Student: The target is a SprT-like family protein: MAISVEELITEAERFLAEKYDMELGIPIKRNNRLRSTLGWFQHSDRDGALDIEISGKLIDYASKAEVIDVLHHELIHYALYSAGRSYKDGCVEFEAELKKHGVSSTGVPLLYGPIVRFNCEKCGKSAYTETMTVLKKHERCKTRCCKAKLVNVRKDVIYGDKREAAE

The starting minibinder is: MGSLSLDEAREFVIFLVENAFDLILENDEIADKLFAVMKFYLTKKEYENAAKKFDEIDDYYFDGEYDEKEYNRGVKKFSDTVVKKLQ

This is the structural model for those sequences.
């Protein structure tokens, strides 16, 4: 079952209190518009810390551990930013805090969510794409391997907590 | 990738909207930045209109029979409207 935003808020509160002696002072929001961004601690010069937004696709389809890792990554940005410390991706202080807490720096989740599966008409190779419009527009598409037609075009869904069972 | 401020993202996406809109369409991470910037800096109505227009251009761009002149006209209209409001 997918993790709820309420569970993400509870985990954020636990993590900040335990690791940074800090309260959660901004909202945690699901964002269904994010295409590939997994999470974002949003802030501006005008308003300071604004919120943490997490990909709705990640929440719905990735494993709970993968979602929590992304949440923790953004919370470290928020905690360091709030303390006036170096907080940006790639800076030494931020990277050290990630390592200290066992949080991924550039971890990309395993495949999750809706996909389109197909085969190459010419060579038979199985493939997939996350581009869901291919399901309806596949006659305009060509395979990367042979520049041939797509055949056996069908929808599938990958759930991160069920990956072994779904294959 | 949660570290870029909205101010920094704004400068970045304005440059691409004006100069290389196709990179935004072809790179989902960049598109995500554009939408976050628009959501923060535009009114709700302006955001909804801009998002709708972006989605129309996106659909047109990936249609196999698009007319480059019509595409460029749509991009210019989007750019002129949105960039002015983000500045």
């Amino acid at each position: 079952m997918a993790i709820s935003v309420e569970e993400l808020i509870t985990e954020a509160e636990r993590f900040l209190a335990e690791k940074y002696d800090m309260e959660l002072g901004i909202p945690i929001k699901r964002n269904n518009r994010l295409r590939s961004t997994l999470g974002w601690f949003q802030h501006s010069d005008r308003d300071g810390a604004l919120d943490i937004e997490i990909s709705g696709k990640l929440i719905d389809y990735a494993s709970k551990a993968e979602v929590i890792d992304v949440l923790h990554h953004e919370l470290i940005h928020y905690a360091l930013y709030s303390a006036g410390r170096s907080y940006k991706d790639g800076c030494v202080e931020f990277e050290a805090e990630l390592k200290k807490h066992g949080v991924s720096s550039t971890g990309v989740p395993l495949l999750y969510g809706p996909i389109v599966r197909f085969n190459c008409e010419k060579c038979g190779k199985s493939a997939y794409t996350e581009t869901m419009t291919v399901l309806k527009k596949h006659e305009r598409c060509k395979t990367r391997c042979c520049k041939a037609k797509l055949v056996n075009v069908r929808k599938d869904v990958i759930y991160g907590d069920k990956r072994e069972a779904a294959e | 990738m949660g570290s870029l401020s909205l101010d920094e993202a704004r400068e970045f996406v304005i440059f691409l909207v004006e100069n290389a809109f196709d990179l935004i369409l072809e790179n989902d991470e960049i598109a995500d930045k554009l939408f976050a910037v628009m959501k923060f800096y535009l009114t709700k109505k302006e955001y909804e209109n801009a998002a709708k227009k972006f989605d129309e251009i996106d659909d047109y761009y990936f249609d196999g029979e698009y007319d480059e002149k019509e595409y460029n006209r749509g991009v210019k209209k989007f750019s002129d409207t949105v960039v002015k409001k983000l500045q």

All structures and binding effects here are model predictions, so experiments might show something different.

What does F40Y do in the binder's third helix?

Tutor: It is predicted to be helpful and becomes the incumbent, the best design so far. Phenylalanine rests against the target's S44, R46 and L50. Tyrosine stays against S44 and L50 and adds hydrogen bonds to S44, R46 and D47, so it may suit this partly polar patch better.

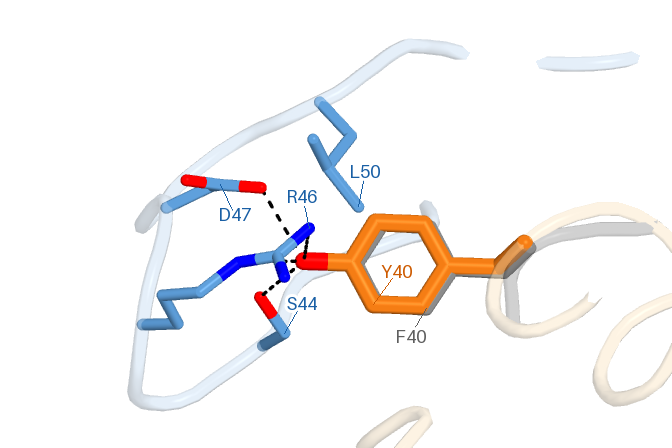
F40Y with target S44, R46, D47 and L50, showing the old side chain in gray, the new in orange and target residues in blue. In every panel, a dashed line is a polar contact in that particular model; the text counts only contacts that most of the models share.

Student: And Y47W, in the fourth helix?

Tutor: This substitution is predicted to be harmless, but without a gain the incumbent stays. Tyrosine grazes the target's R33, and the larger tryptophan lies more fully against it, to no evident benefit.

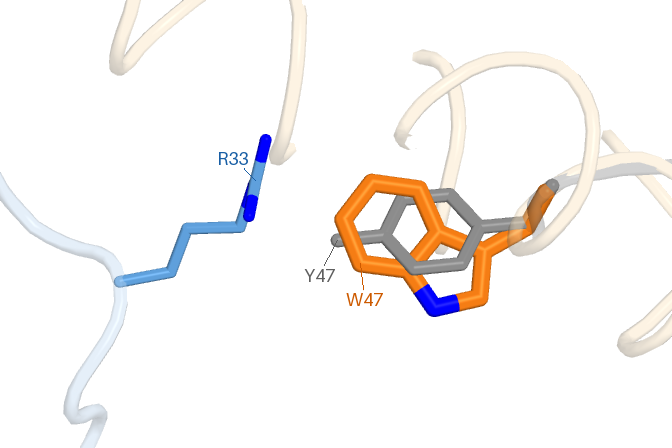
Y47W beside target R33.

Student: What about D28G, in the third helix?

Tutor: It is predicted to be helpful and is carried forward. Aspartate forms a salt bridge with target R35, whereas glycine only brushes R35 and S36. The binder's E29 also loses its backbone hydrogen bond to S36. These losses do not explain the gain.

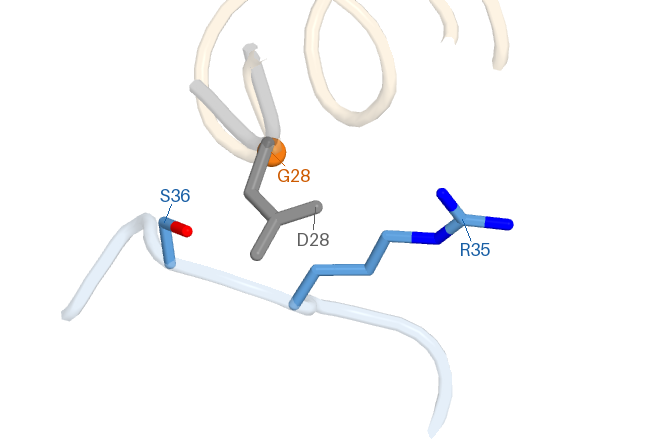
D28G with target R35 and S36.

Student: How does A31W fare in that helix?

Tutor: The prediction is that it is harmful, so alanine stays. Alanine already sits against target R35, and tryptophan reaches R33 as well. Its bulk may crowd this loop despite the added contact.

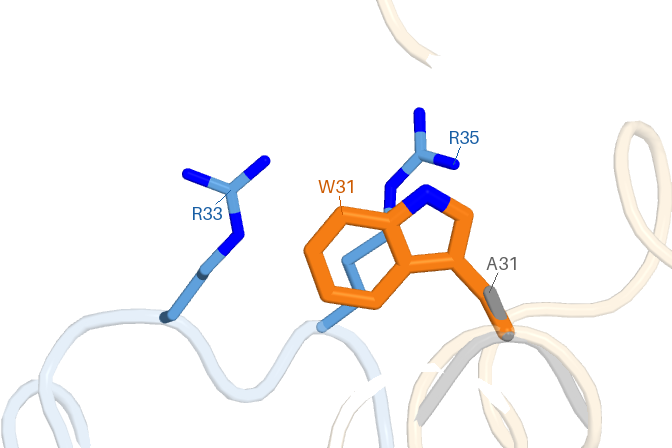
A31W with target R33 and R35.

Student: What happens with Y40L?

Tutor: It is predicted to be harmless, and the incumbent keeps tyrosine. Leucine touches only target L50, giving up the hydrogen bonds to S44, R46 and D47. Those bonds therefore seem dispensable, and may not be why tyrosine beats phenylalanine.

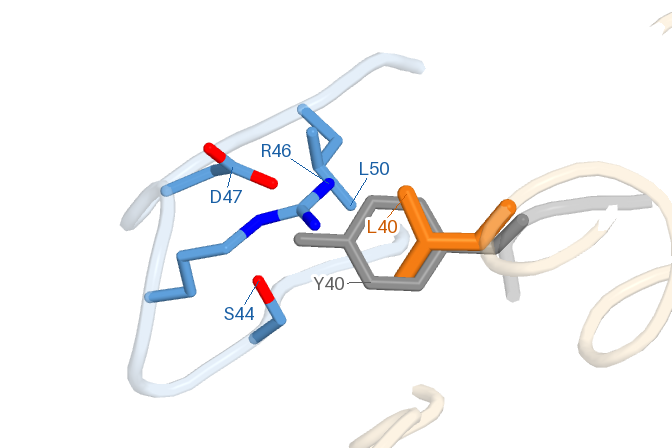
Y40L with target S44, R46, D47 and L50.

Student: And G2N, in the binder's strand?

Tutor: Predicted to be harmless, it leaves the incumbent in place. Glycine's backbone hydrogen bond with target F41 gives way to asparagine's contact with W40. Meanwhile the binder's S3 meets target D89 and bonds to it through its backbone, perhaps compensating.

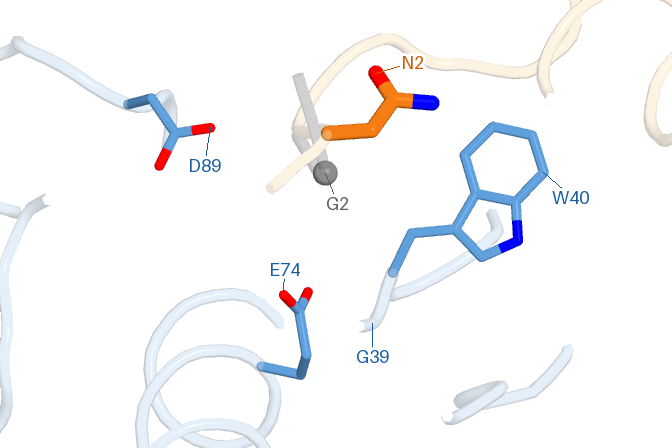
G2N with target G39, W40, E74 and D89.

Student: What does I30N do in the third helix?

Tutor: This one is predicted to be helpful and joins the incumbent. Neither isoleucine nor asparagine touches the target consistently, so the contacts offer no explanation.

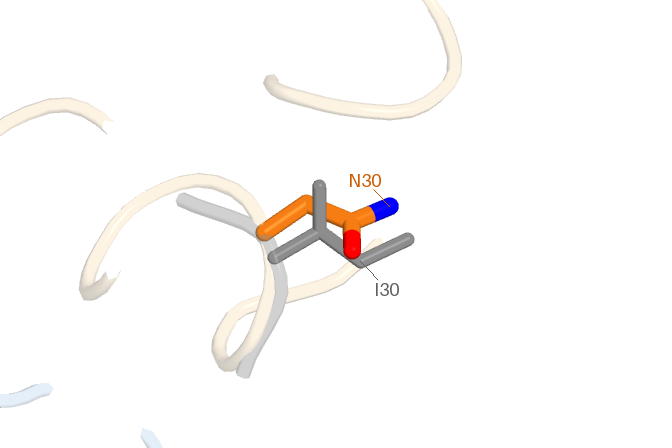
I30N, with no target residue near enough to draw.

Student: How about Y47D?

Tutor: It is predicted to be harmful and is dropped. Tyrosine's light touch on target R33 disappears, although the binder's E29 gains contact with target S36. Since tryptophan is tolerated, an aromatic ring may help here, possibly by supporting the binder's own fold.

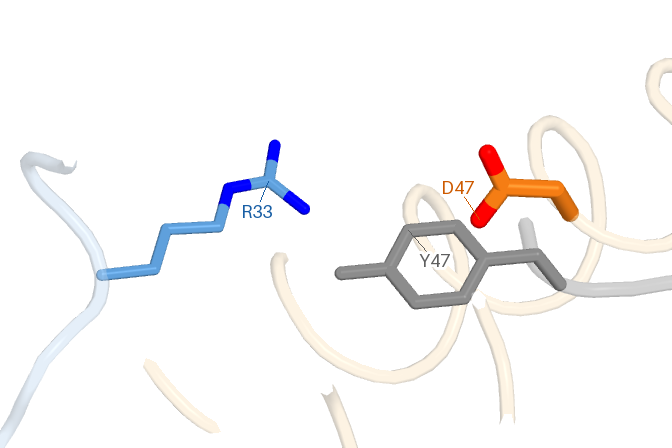
Y47D with target R33.

Student: And S3A, in the strand?

Tutor: The substitution is predicted to be harmless, with serine retained. Both residues nestle against the target's H77 and Y87. A backbone hydrogen bond to H77 is lost, but neither it nor the serine hydroxyl appears essential.

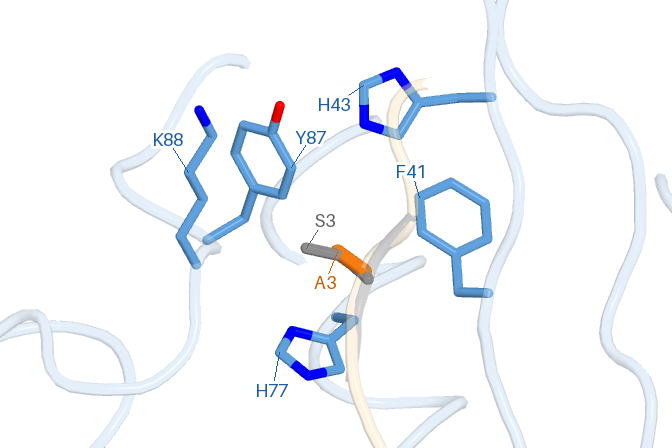
S3A with target F41, H43, H77, Y87 and K88.

Student: What comes of D55E, in the fourth helix?

Tutor: It is predicted to be neutral, so the incumbent stands. Aspartate makes a salt bridge with target R33, and the longer glutamate also reaches R35. The binder's D58 already pairs with R35, which may leave little to gain.

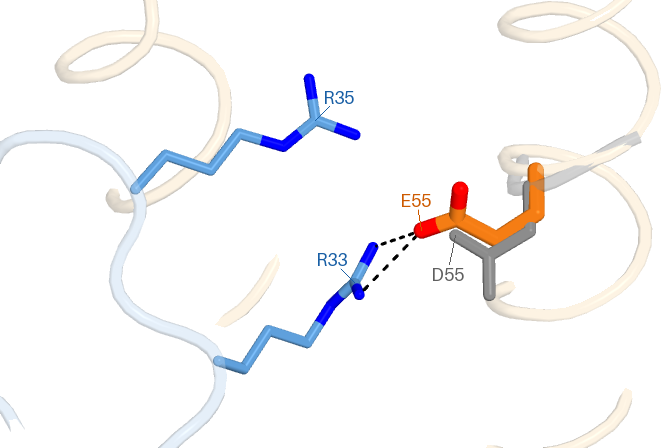
D55E with target R33 and R35.

Student: What about K33F, in the third helix?

Tutor: This trial is predicted to be harmless, and lysine stays. Both side chains lie against target W40, suggesting that lysine's hydrocarbon stem serves about as well as a ring.

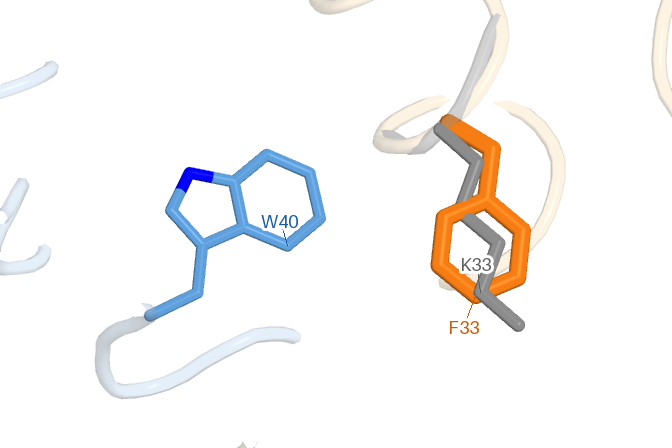
K33F beside target W40.

Student: And A51G, in the fourth helix?

Tutor: It is predicted to be neutral and is not adopted. With or without the methyl group, this position only skims the target's R33.

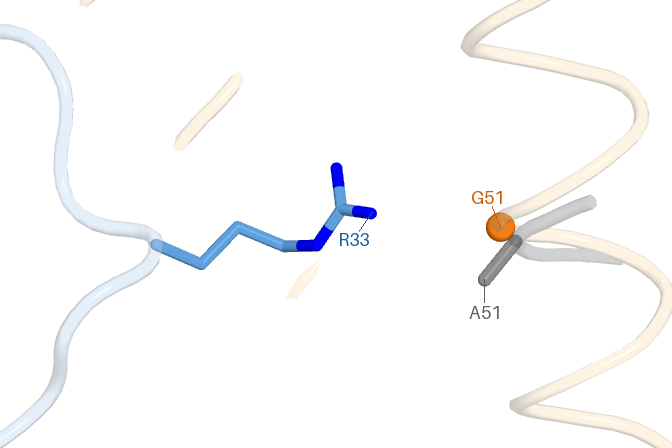
A51G near target R33.

Student: How does D32L fare in the third helix?

Tutor: It is predicted to be very harmful, so aspartate remains. Aspartate fits against the target's L34, R35, T37 and W40, hydrogen bonding to the backbone of R35, S36 and T37 and to the T37 side chain. Leucine touches R33, L34 and W40 but cannot make those bonds.

The losses spread: binder A31 leaves target R35, and the salt bridges from binder K39 to target E53 and from binder D58 to R35 disappear. The carboxylate probably anchors this loop and positions its neighbours.

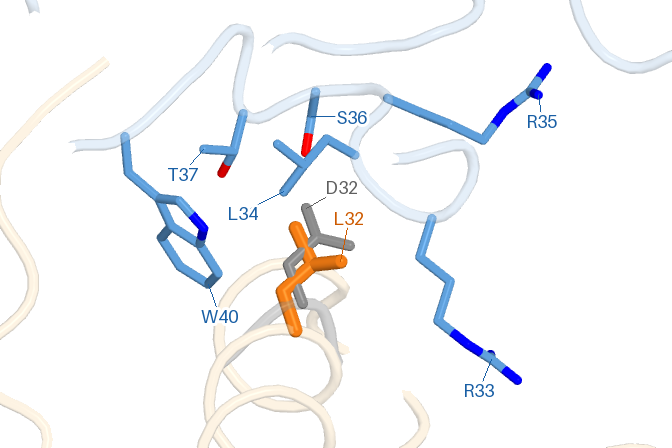
D32L with target R33, L34, R35, S36, T37 and W40.

Student: What does E29Q do in the same helix?

Tutor: Removing that charge is predicted to be harmless, and the incumbent is unchanged. Glutamate brushes target S36 and T37, and glutamine only S36, so little seems to depend on either.

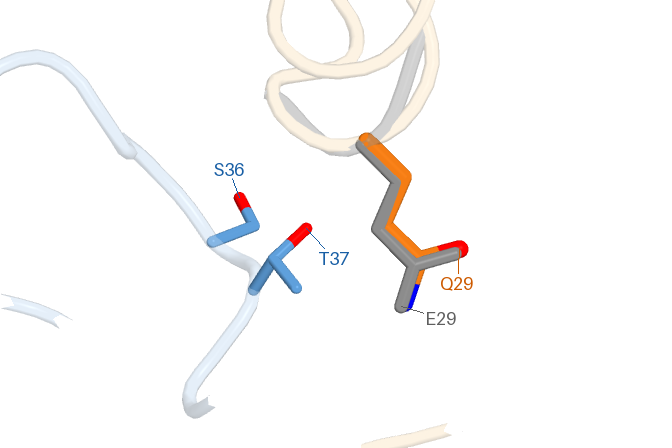
E29Q with target S36 and T37.

Student: And A36L, further along?

Tutor: It is predicted to be neutral, so alanine is kept. Leucine preserves the contact with target W40 and adds L34. Elsewhere, binder L6 replaces L4 against target Q42, and binder E29 meets target T37, while D32 loses its packing against T37 and W40. The gains and losses may cancel.

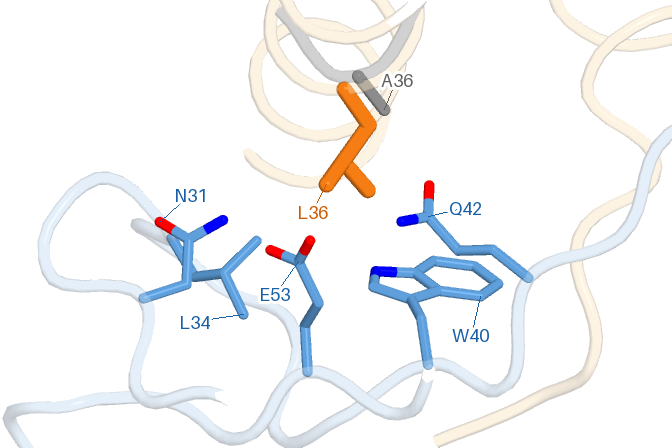
A36L with target N31, L34, W40, Q42 and E53.

Student: What happens with D32N?

Tutor: The substitution is predicted to be harmful and is set aside. Asparagine still touches target L34 and W40, but of aspartate's hydrogen bonds it keeps only that to the R35 backbone. Binder A31 and D58 also lose hold of R35. An amide is similar in size but uncharged and a poorer acceptor, which may explain why it falls short of aspartate yet costs less than leucine.

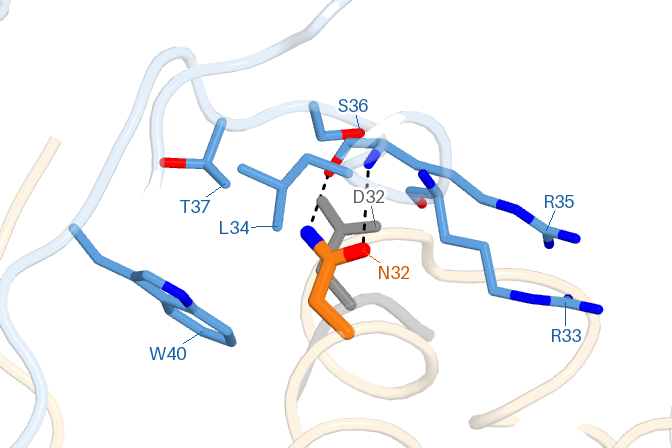
D32N with target R33, L34, R35, S36, T37 and W40.

Student: How about G2A?

Tutor: It is predicted to be harmless, and glycine stays. In this incumbent, either residue pairs with the backbone of target G39 and F41 and bonds through its own backbone to E74. There appears to be room for a methyl group.

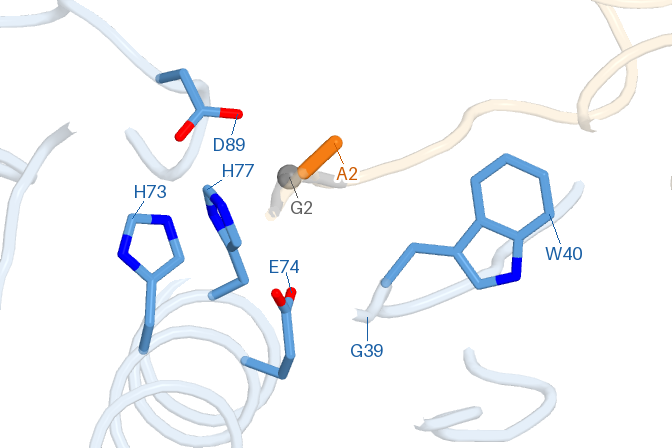
G2A with target G39, W40, H73, E74, H77 and D89.

Student: Which design is best overall?

Tutor: The one carrying F40Y, D28G and I30N, which is predicted to be far better than the start and has a confidently modelled interface: MGSLSLDEAREFVIFLVENAFDLILENGENADKLFAVMKYYLTKKEYENAAKKFDEIDDYYFDGEYDEKEYNRGVKKFSDTVVKKLQ

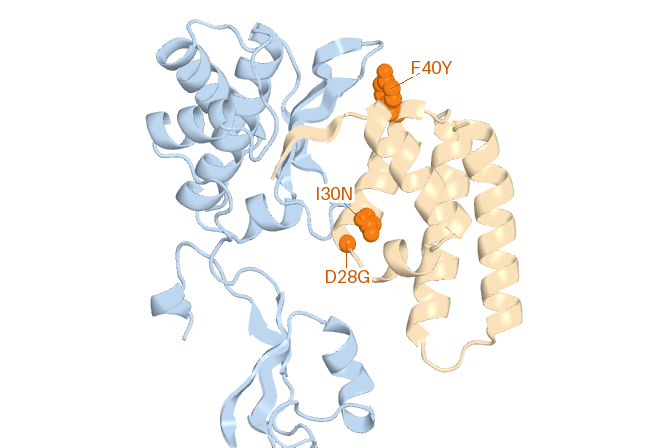
The final complex, with the target pale blue, the binder pale orange and the side chains changed from the start as orange spheres.

Student: What does this target want from a binder?

Tutor: Above all, the predictions favor aspartate at binder position 32, bonding to the target loop from R35 to T37. Around it they favor small alanine over tryptophan at 31, and the best design sets acids at 55 and 58 against target R33 and R35. Either acid serves at 55.

The binder's strand pairs with the target backbone through G2 and L4, with alanine or asparagine also tolerated at 2. Binder positions 33 and 36 cover target W40 and accept hydrocarbon surfaces of different sizes. Tyrosine or leucine suits position 40, against target L50, and an aromatic residue suits 47. Glycine at 28 and asparagine at 30 are favored for reasons the contacts do not reveal.

The predictions argue against tryptophan at 31, aspartate at 47 and replacing D32, even with asparagine and especially with leucine.